# Minibinder changes against a CinA C-terminal domain-containing protein

The binder covers a patch of β-strands and neighbouring helices on its target, a CinA C-terminal domain-containing protein from Bacillota. This surface offers aromatic and aliphatic side chains, accessible backbone groups and some acidic residues. The 94-residue minibinder meets it with its second and third helices. All structures and binding effects here are model predictions, and experiments might show something different.

Target sequence: MNNAEQLVDVLTRKGLTLGSVESFTGGLFAKKITDVSGASKCFVGALVTYSTELKIKLLGIDKDFIEDNGVVSWGVAQQMAIKGKKVLGTDICVSFTGNAGPNVCPGEASVGEVYMGIFYDNKIWAIPLKLDYDREKVREVAVNSVIDALLSIIGK

Starting binder: DKEKIQELLQELYKLFFKAQELLKKFAKDNDEESYEEIQDQFNKIQEKIVELRAFFKSVEDDEDIKDEAKDAKKEMRALHSRFMKELSEIYLKR

This is the structural model for those sequences.
Amino acid sequence: MNNAEQLVDVLTRKGLTLGSVESFTGGLFAKKITDVSGASKCFVGALVTYSTELKIKLLGIDKDFIEDNGVVSWGVAQQMAIKGKKVLGTDICVSFTGNAGPNVCPGEASVGEVYMGIFYDNKIWAIPLKLDYDREKVREVAVNSVIDALLSIIGK
Amino acid sequence: DKEKIQELLQELYKLFFKAQELLKKFAKDNDEESYEEIQDQFNKIQEKIVELRAFFKSVEDDEDIKDEAKDAKKEMRALHSRFMKELSEIYLKR
């Protein structure tokens, strides 16, 4: 049983709901979860806030906060998960912001600099990684890292 | 002023030095508690980085200190990048 199958199983048995807020991953987390038969028992949905403006408009993240921290940052990843949990109405919300490359963004985040967040039980876990892979692999490793972290957090 | 930049950089160095100690603990223990300690320390680092960014912005047109501010920003990024790479290597368990 792969990690996504294990996660859906654990969430379903515990009666916990999951949502996500994605940027550079483009929906890959949602796709990986919904590839699992029965995912609708725990997975509520996702927001793909690919642009900075959608992070502000859909999530209500403060514009000045984004400007101060940078859109690819630990702080923004945390706010995406916190605000996303409220918007989606889930027990758990995960978030993804980062620069998968190959181009350097106008901001200051380097290629492969990614931040993921997990908001559950009023606690925020953040996963800051610097990945030395191509664009597709960066996105895949980011998604898998969050699934594995959730299994560790929830399975305990 | 120039003294403020050096003060903030010294505080940042201390935070990253502590982060290196916590990384060694996480590499050895590899458990939720040791990772939470790294997360708490990185939160402190991020708060200091935001403070430094705000200071750099407030002095960006000051000819007396703009070169020092550029050097400090470069050093801040180097420390951050090094920590992120080290954490990633440990976290991913290869």

Every change is made in the binder. Each mutant is compared with the baseline, the best design up to that point, and its changes carry forward only if it improves on that design.

## F42→Y/Y91→Q

F42, in helix 2, rests against target W74, Y115 and P128, while Y91, in helix 3, lies on target I127 and L129. The double mutant is expected to be a much weaker binder. It cannot be placed reliably on the target, so its contacts are unknown. An added hydroxyl at 42 or the missing ring at 91 could each disturb nonpolar packing, and the two effects cannot be separated.

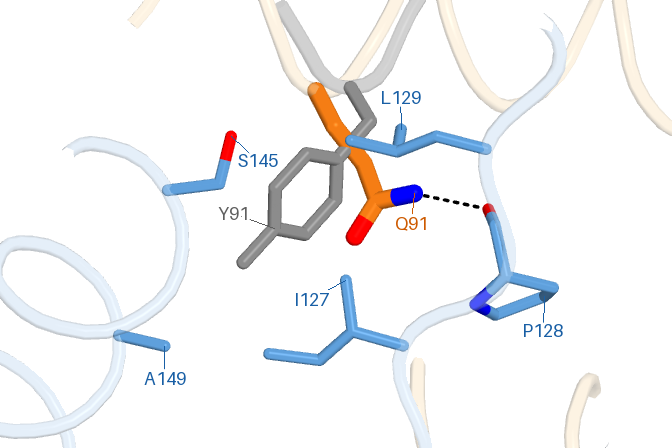
Close-up of Y91→Q by target I127, P128, L129, S145 and A149, with the old side chain gray, the new one orange and target residues blue. In every panel, a dashed line is a polar contact in that particular model; some don't hold up in repeat predictions, and the text doesn't count them.

## E36→A

E36, in helix 2, only grazes target W125. With alanine here, the design is expected to be a weaker binder. A36 keeps no lasting contact with the target. A longer polar side chain may suit this edge of the site, though so faint a contact explains little.

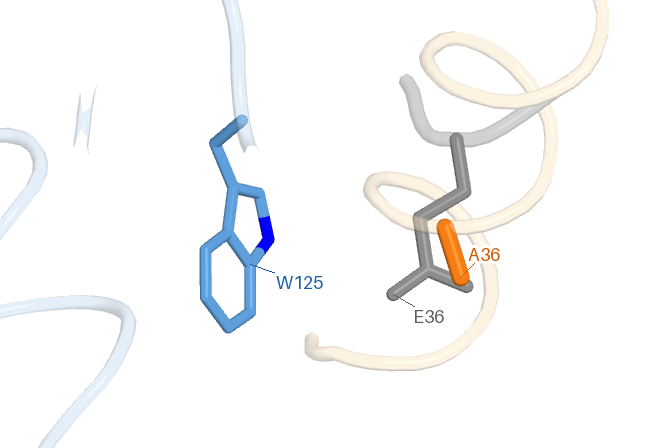
Close-up of E36→A with target W125.

## L87→F

L87 reaches from helix 3 to target P128. The phenylalanine mutant is expected to be a stronger binder and becomes the baseline. F87 lies against the same proline, and its broad ring probably covers it better. In helix 2, Q39 gains a hydrogen bond to the backbone of target I124, and R53 moves its backbone hydrogen bond from target N69 to E67.

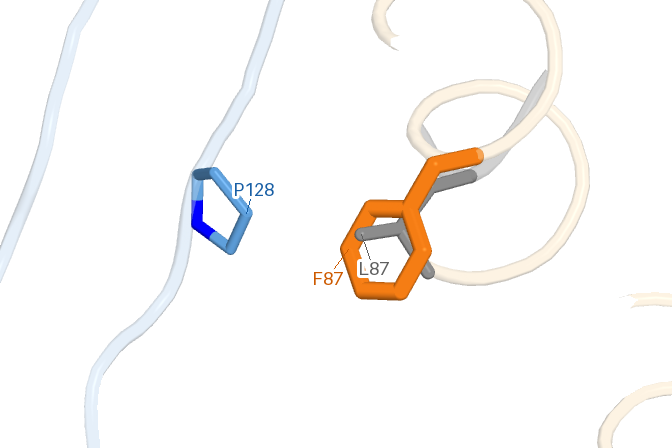
Close-up of L87→F with target P128.

## F87→V

The newly introduced F87 sits on target P128. Valine in its place gives what is expected to be a weaker binder, so F87 stays. V87 still reaches the proline, but Q39 and F42 lose their packing with target W74, and Q39 loses its bond to target I124. New contacts, including a salt bridge from E32 to target K123, do not compensate. Valine is probably too small, and its branched shape also suits helices poorly.

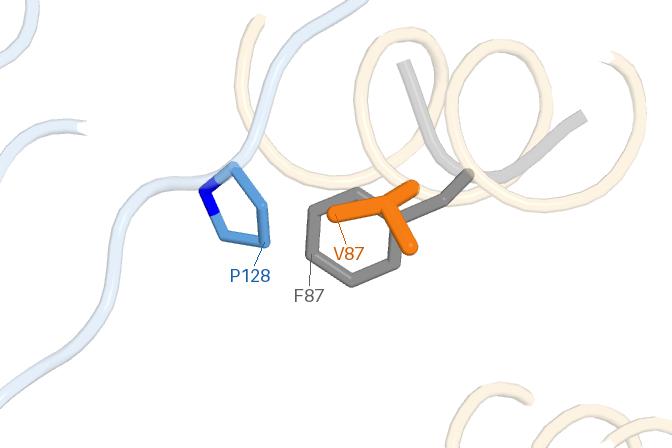
Close-up of F87→V with target P128.

## K57→R/S81→D

Neither K57 in helix 2 nor S81 in helix 3 is in lasting contact with the target. Together the changes are expected to make a stronger binder, and both join F87 in the baseline. The contacts do not explain the gain: R57 stays off the target, and D81 comes close to target E113, a pairing of like charges that would normally be unfavourable. Neither change can be credited alone.

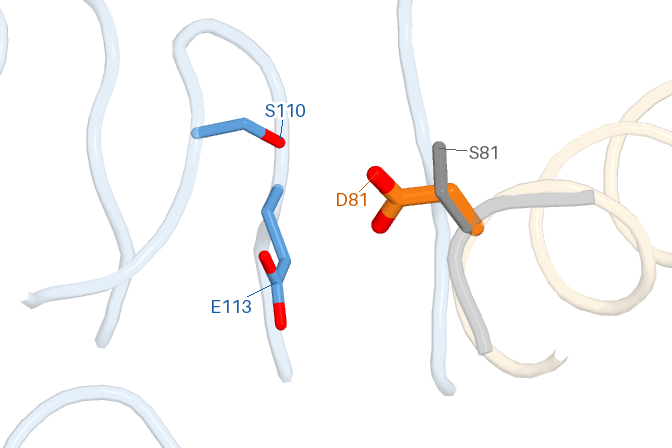
Close-up of S81→D with target S110 and E113.

## A54→R/R77→Q

A54, in helix 2, has no regular partner on the target, whereas R77, in helix 3, forms a salt bridge with target E113. This mutant is expected to be about as strong a binder as the baseline and is not kept. Q77 gives up the bridge, while R54 makes one with target D68. The loss and gain may cancel, or neither bridge may matter much.

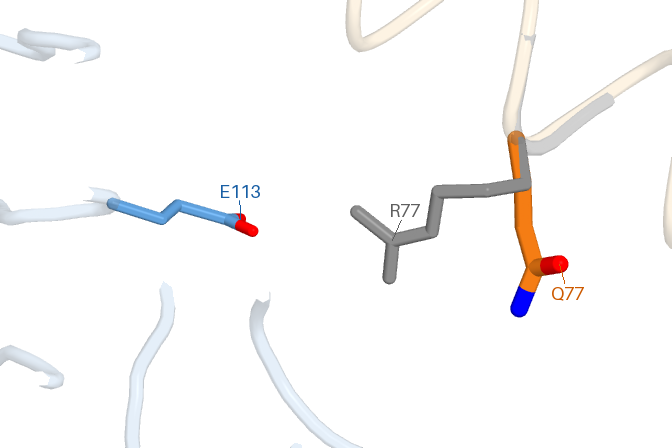
Close-up of R77→Q with target E113.

## E36→Q

In the current baseline, E36 has no persistent contact with the target. Glutamine is expected to leave binding strength essentially unchanged, and E36 is retained. Q36 finds no partner either. Given the earlier alanine result, length or polarity seems to matter more here than negative charge.

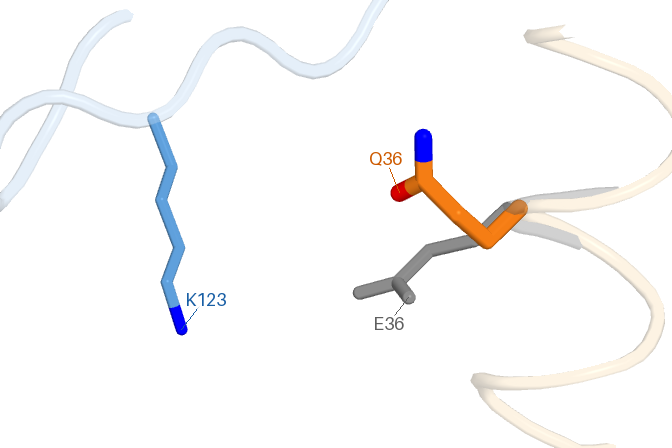
Close-up of E36→Q with target K123.

## Q39→F

From helix 2, Q39 leans on target W74 and W125 and hydrogen-bonds to the backbone of target I124 and A126. A much weaker binder is expected from this change. F39 touches both tryptophans and I124 of the target, but its ring cannot make the hydrogen bonds, which is the likely cost. Further along the helix, V50 loses contact with target D68, and R53 loses its bond to target E67.

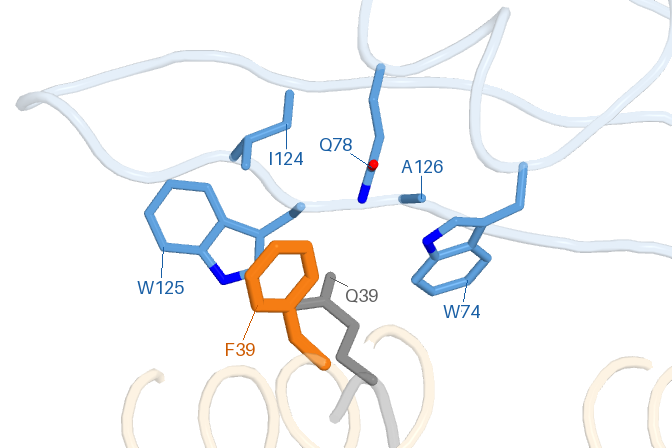
Close-up of Q39→F with target W74, Q78, I124, W125 and A126.

## L92→K

L92, near the end of helix 3, nestles against target L129. The lysine mutant is expected to be a far weaker binder. K92 merely brushes target L131 and Y133, and N43 stops packing against target W74. A charged, flexible side chain is probably a poor substitute for leucine on this hydrophobic patch.

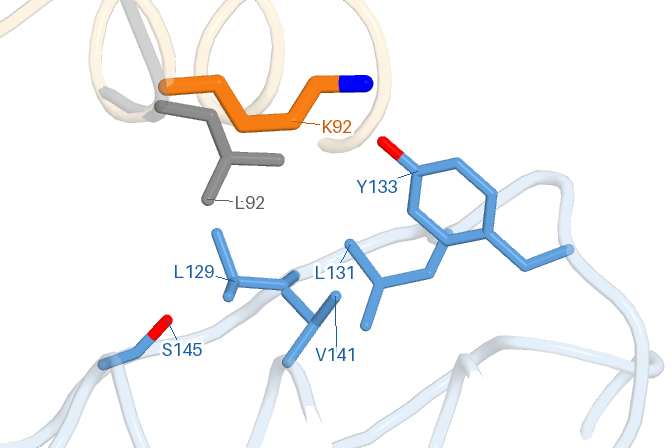
Close-up of L92→K with target L129, L131, Y133, V141 and S145.

## E36→D/F87→L

E36 stands clear of the target, while F87 now spans target P128 and L129. This combination is expected to be a much weaker binder. D36 makes only glancing contact with target K123, L87 holds target P128 but not L129, and Q39 loses its packing with target W125. Reduced coverage at 87 and aspartate's poor fit in helices could both contribute.

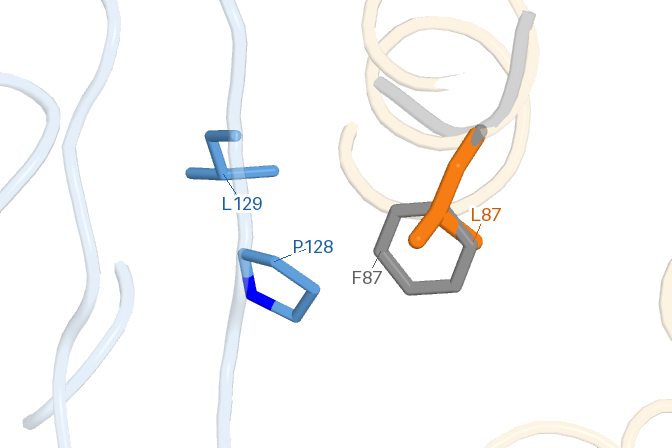
Close-up of F87→L with target P128 and L129.

## V50→S

V50, in helix 2, sits against target D68 and N69. Serine is expected to make the design a weaker binder. S50 hydrogen-bonds to the backbone of target D68, but the valine's packing disappears, as does the bond from R53 to target E67. Although these target residues are polar, a snug nonpolar contact appears to be worth more than the new hydrogen bond.

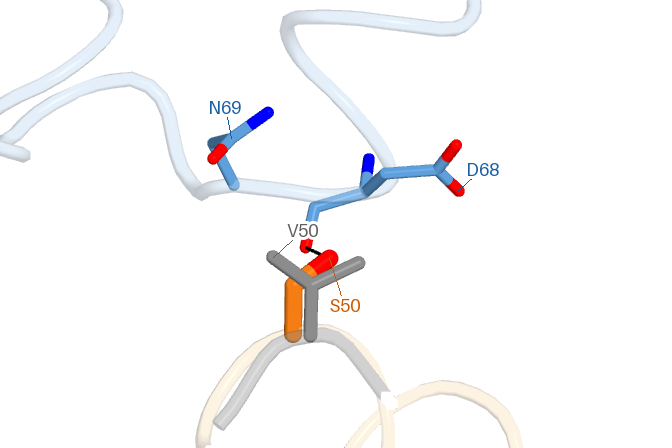
Close-up of V50→S with target D68 and N69.

## F42→M

In the baseline, F42 contacts target W74 and P128. With methionine, the result is expected to be a weaker binder. M42 touches both residues plus target A126, and its backbone hydrogen-bonds to target W74. However, Q39 and N43 lose their contacts with that tryptophan, and N43 bonds to target Q78 instead. The rigid phenyl ring may organize the group around the tryptophan better than a flexible chain does.

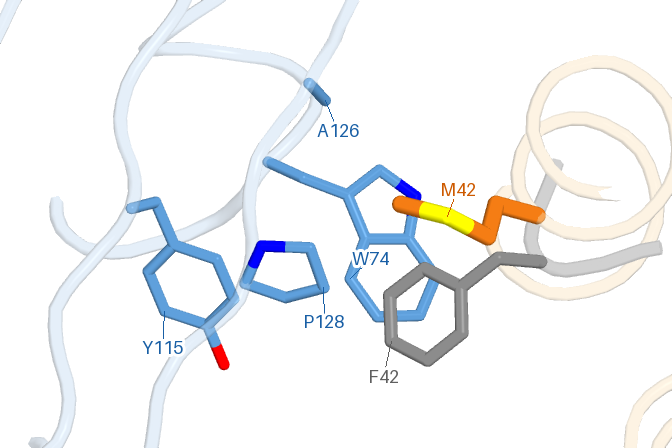
Close-up of F42→M with target W74, Y115, A126 and P128.

## F87→L

This time F87, which covers target P128 and L129, is changed alone. Returning to leucine is expected to give a weaker binder. L87 reaches only the proline, supporting the idea that the ring's breadth matters. The drop is smaller than with E36→D/F87→L, which suggests that aspartate at 36 carries a cost of its own.

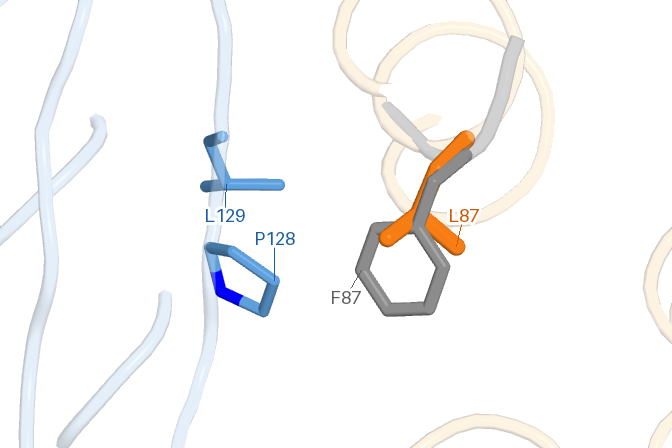
Close-up of F87→L with target P128 and L129.

## F87→N

Here a small amide replaces the ring lying across target P128 and L129. The mutant is expected to be a far weaker binder. N87 hydrogen-bonds to the backbone of target P128 but gives up the nonpolar packing. Elsewhere, Y35 gains contact with target W125 and Q46 bonds to target N69, without making up the loss. Position 87 seems to need hydrophobic bulk, with leucine and valine supplying some and asparagine very little.

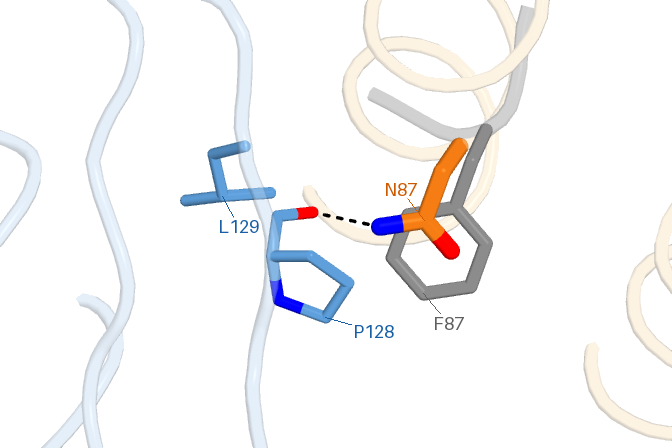
Close-up of F87→N with target P128 and L129.

## E32→H

E32, in helix 2, just skims target W125. Histidine here is expected to yield a weaker binder. H32 hydrogen-bonds to the backbone of target S152 and rests on target I153. Q46 also gains a bond to target N69, while N43 loses its packing with target W74. These contacts do not clearly explain the decline, though gains at the rim may come at the expense of the central fit.

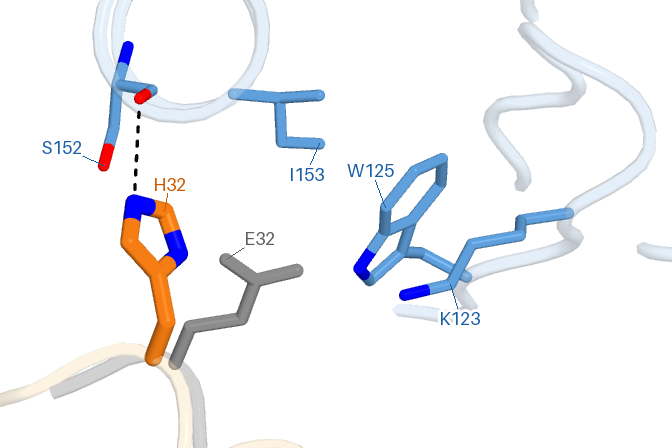
Close-up of E32→H with target K123, W125, S152 and I153.

## F42→G/L92→Q

F42 lies against target W74 and P128, and L92 against target L129. Changing both is expected to produce a weaker binder. G42 hardly reaches target W74, and Q92 only grazes target L131, Y133 and V141. N43 loses its packing with target W74, although Y35, N43 and Q46 find other contacts. Lost hydrophobic packing is the likely cause, but it cannot be assigned to either position. The contacts do not show why this costs less than L92→K alone.

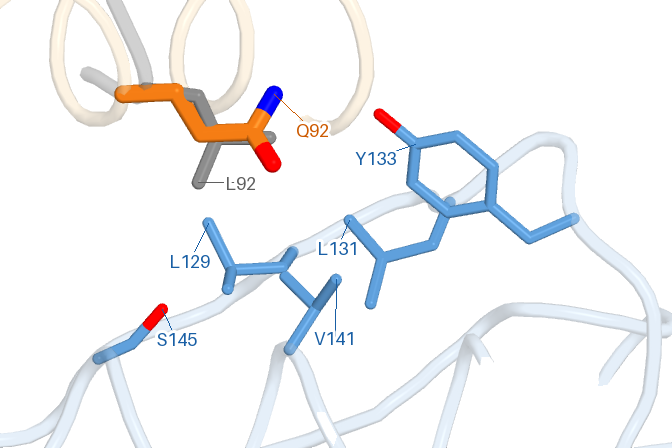
Close-up of L92→Q with target L129, L131, Y133, V141 and S145.

## Q39→L

Q39 combines packing against target W74 and W125 with hydrogen bonds to the backbone of target I124 and A126. The leucine mutant is expected to be a weaker binder. Of those contacts, L39 keeps only W74, while F42 picks up target Y115. Leucine and phenylalanine both lack the amide, which points to backbone hydrogen bonding as the main job of this position.

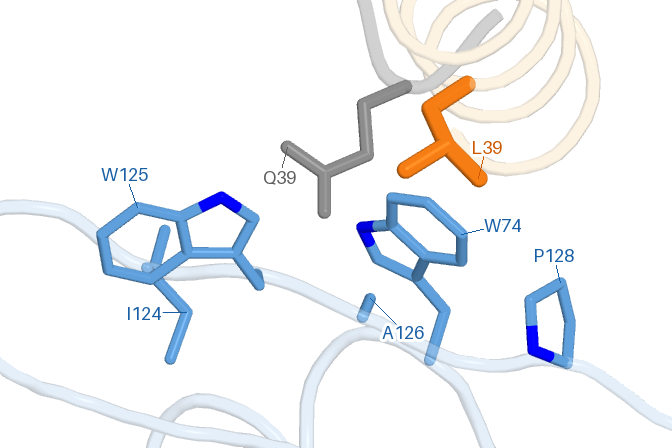
Close-up of Q39→L with target W74, I124, W125, A126 and P128.

## The final design

The best design carries K57→R/S81→D/L87→F. It is expected to be a much stronger binder than the starting design, and its interface is predicted with confidence.

Final binder: DKEKIQELLQELYKLFFKAQELLKKFAKDNDEESYEEIQDQFNKIQEKIVELRAFFRSVEDDEDIKDEAKDAKKEMRALHDRFMKEFSEIYLKR

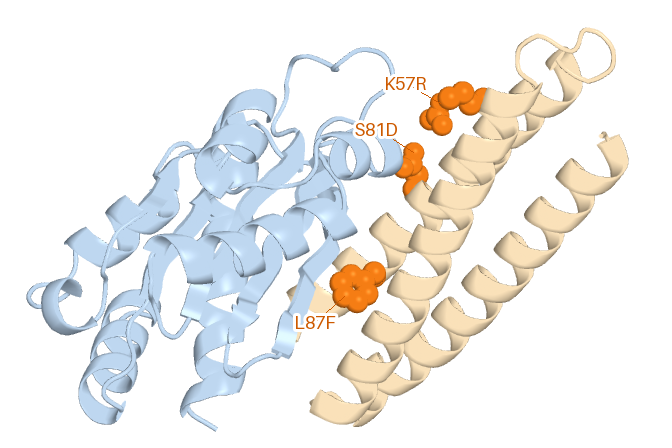
The whole final complex, with the target pale blue, the binder pale orange and the side chains that differ from the start shown as orange spheres.

## What this target wants from a binder

The predictions favor hydrophobic coverage of the target strand running through I127, P128 and L129. On helix 3, position 87 does best with phenylalanine among the residues tried, and position 92 with leucine. M84, S88 and Y91 complete this surface, though none is tested alone.

On helix 2, the predictions favor glutamine at 39, whose amide bonds to the target backbone at I124 and A126, and phenylalanine at 42, between target W74 and P128. N43 and Q46 also surround the tryptophan. Valine is preferred to serine at 50, against target D68 and N69. At the rim, position 36 accepts glutamate or glutamine, and position 32 prefers glutamate to histidine. R57 and D81 are favored as a pair, for reasons the contacts do not reveal.

The changes to avoid, on these predictions, are smaller or polar side chains at 87, lysine at 92, nonpolar replacements at 39 and short side chains at 36. A new hydrogen bond is a poor trade when it replaces packing, as at 50 and 87.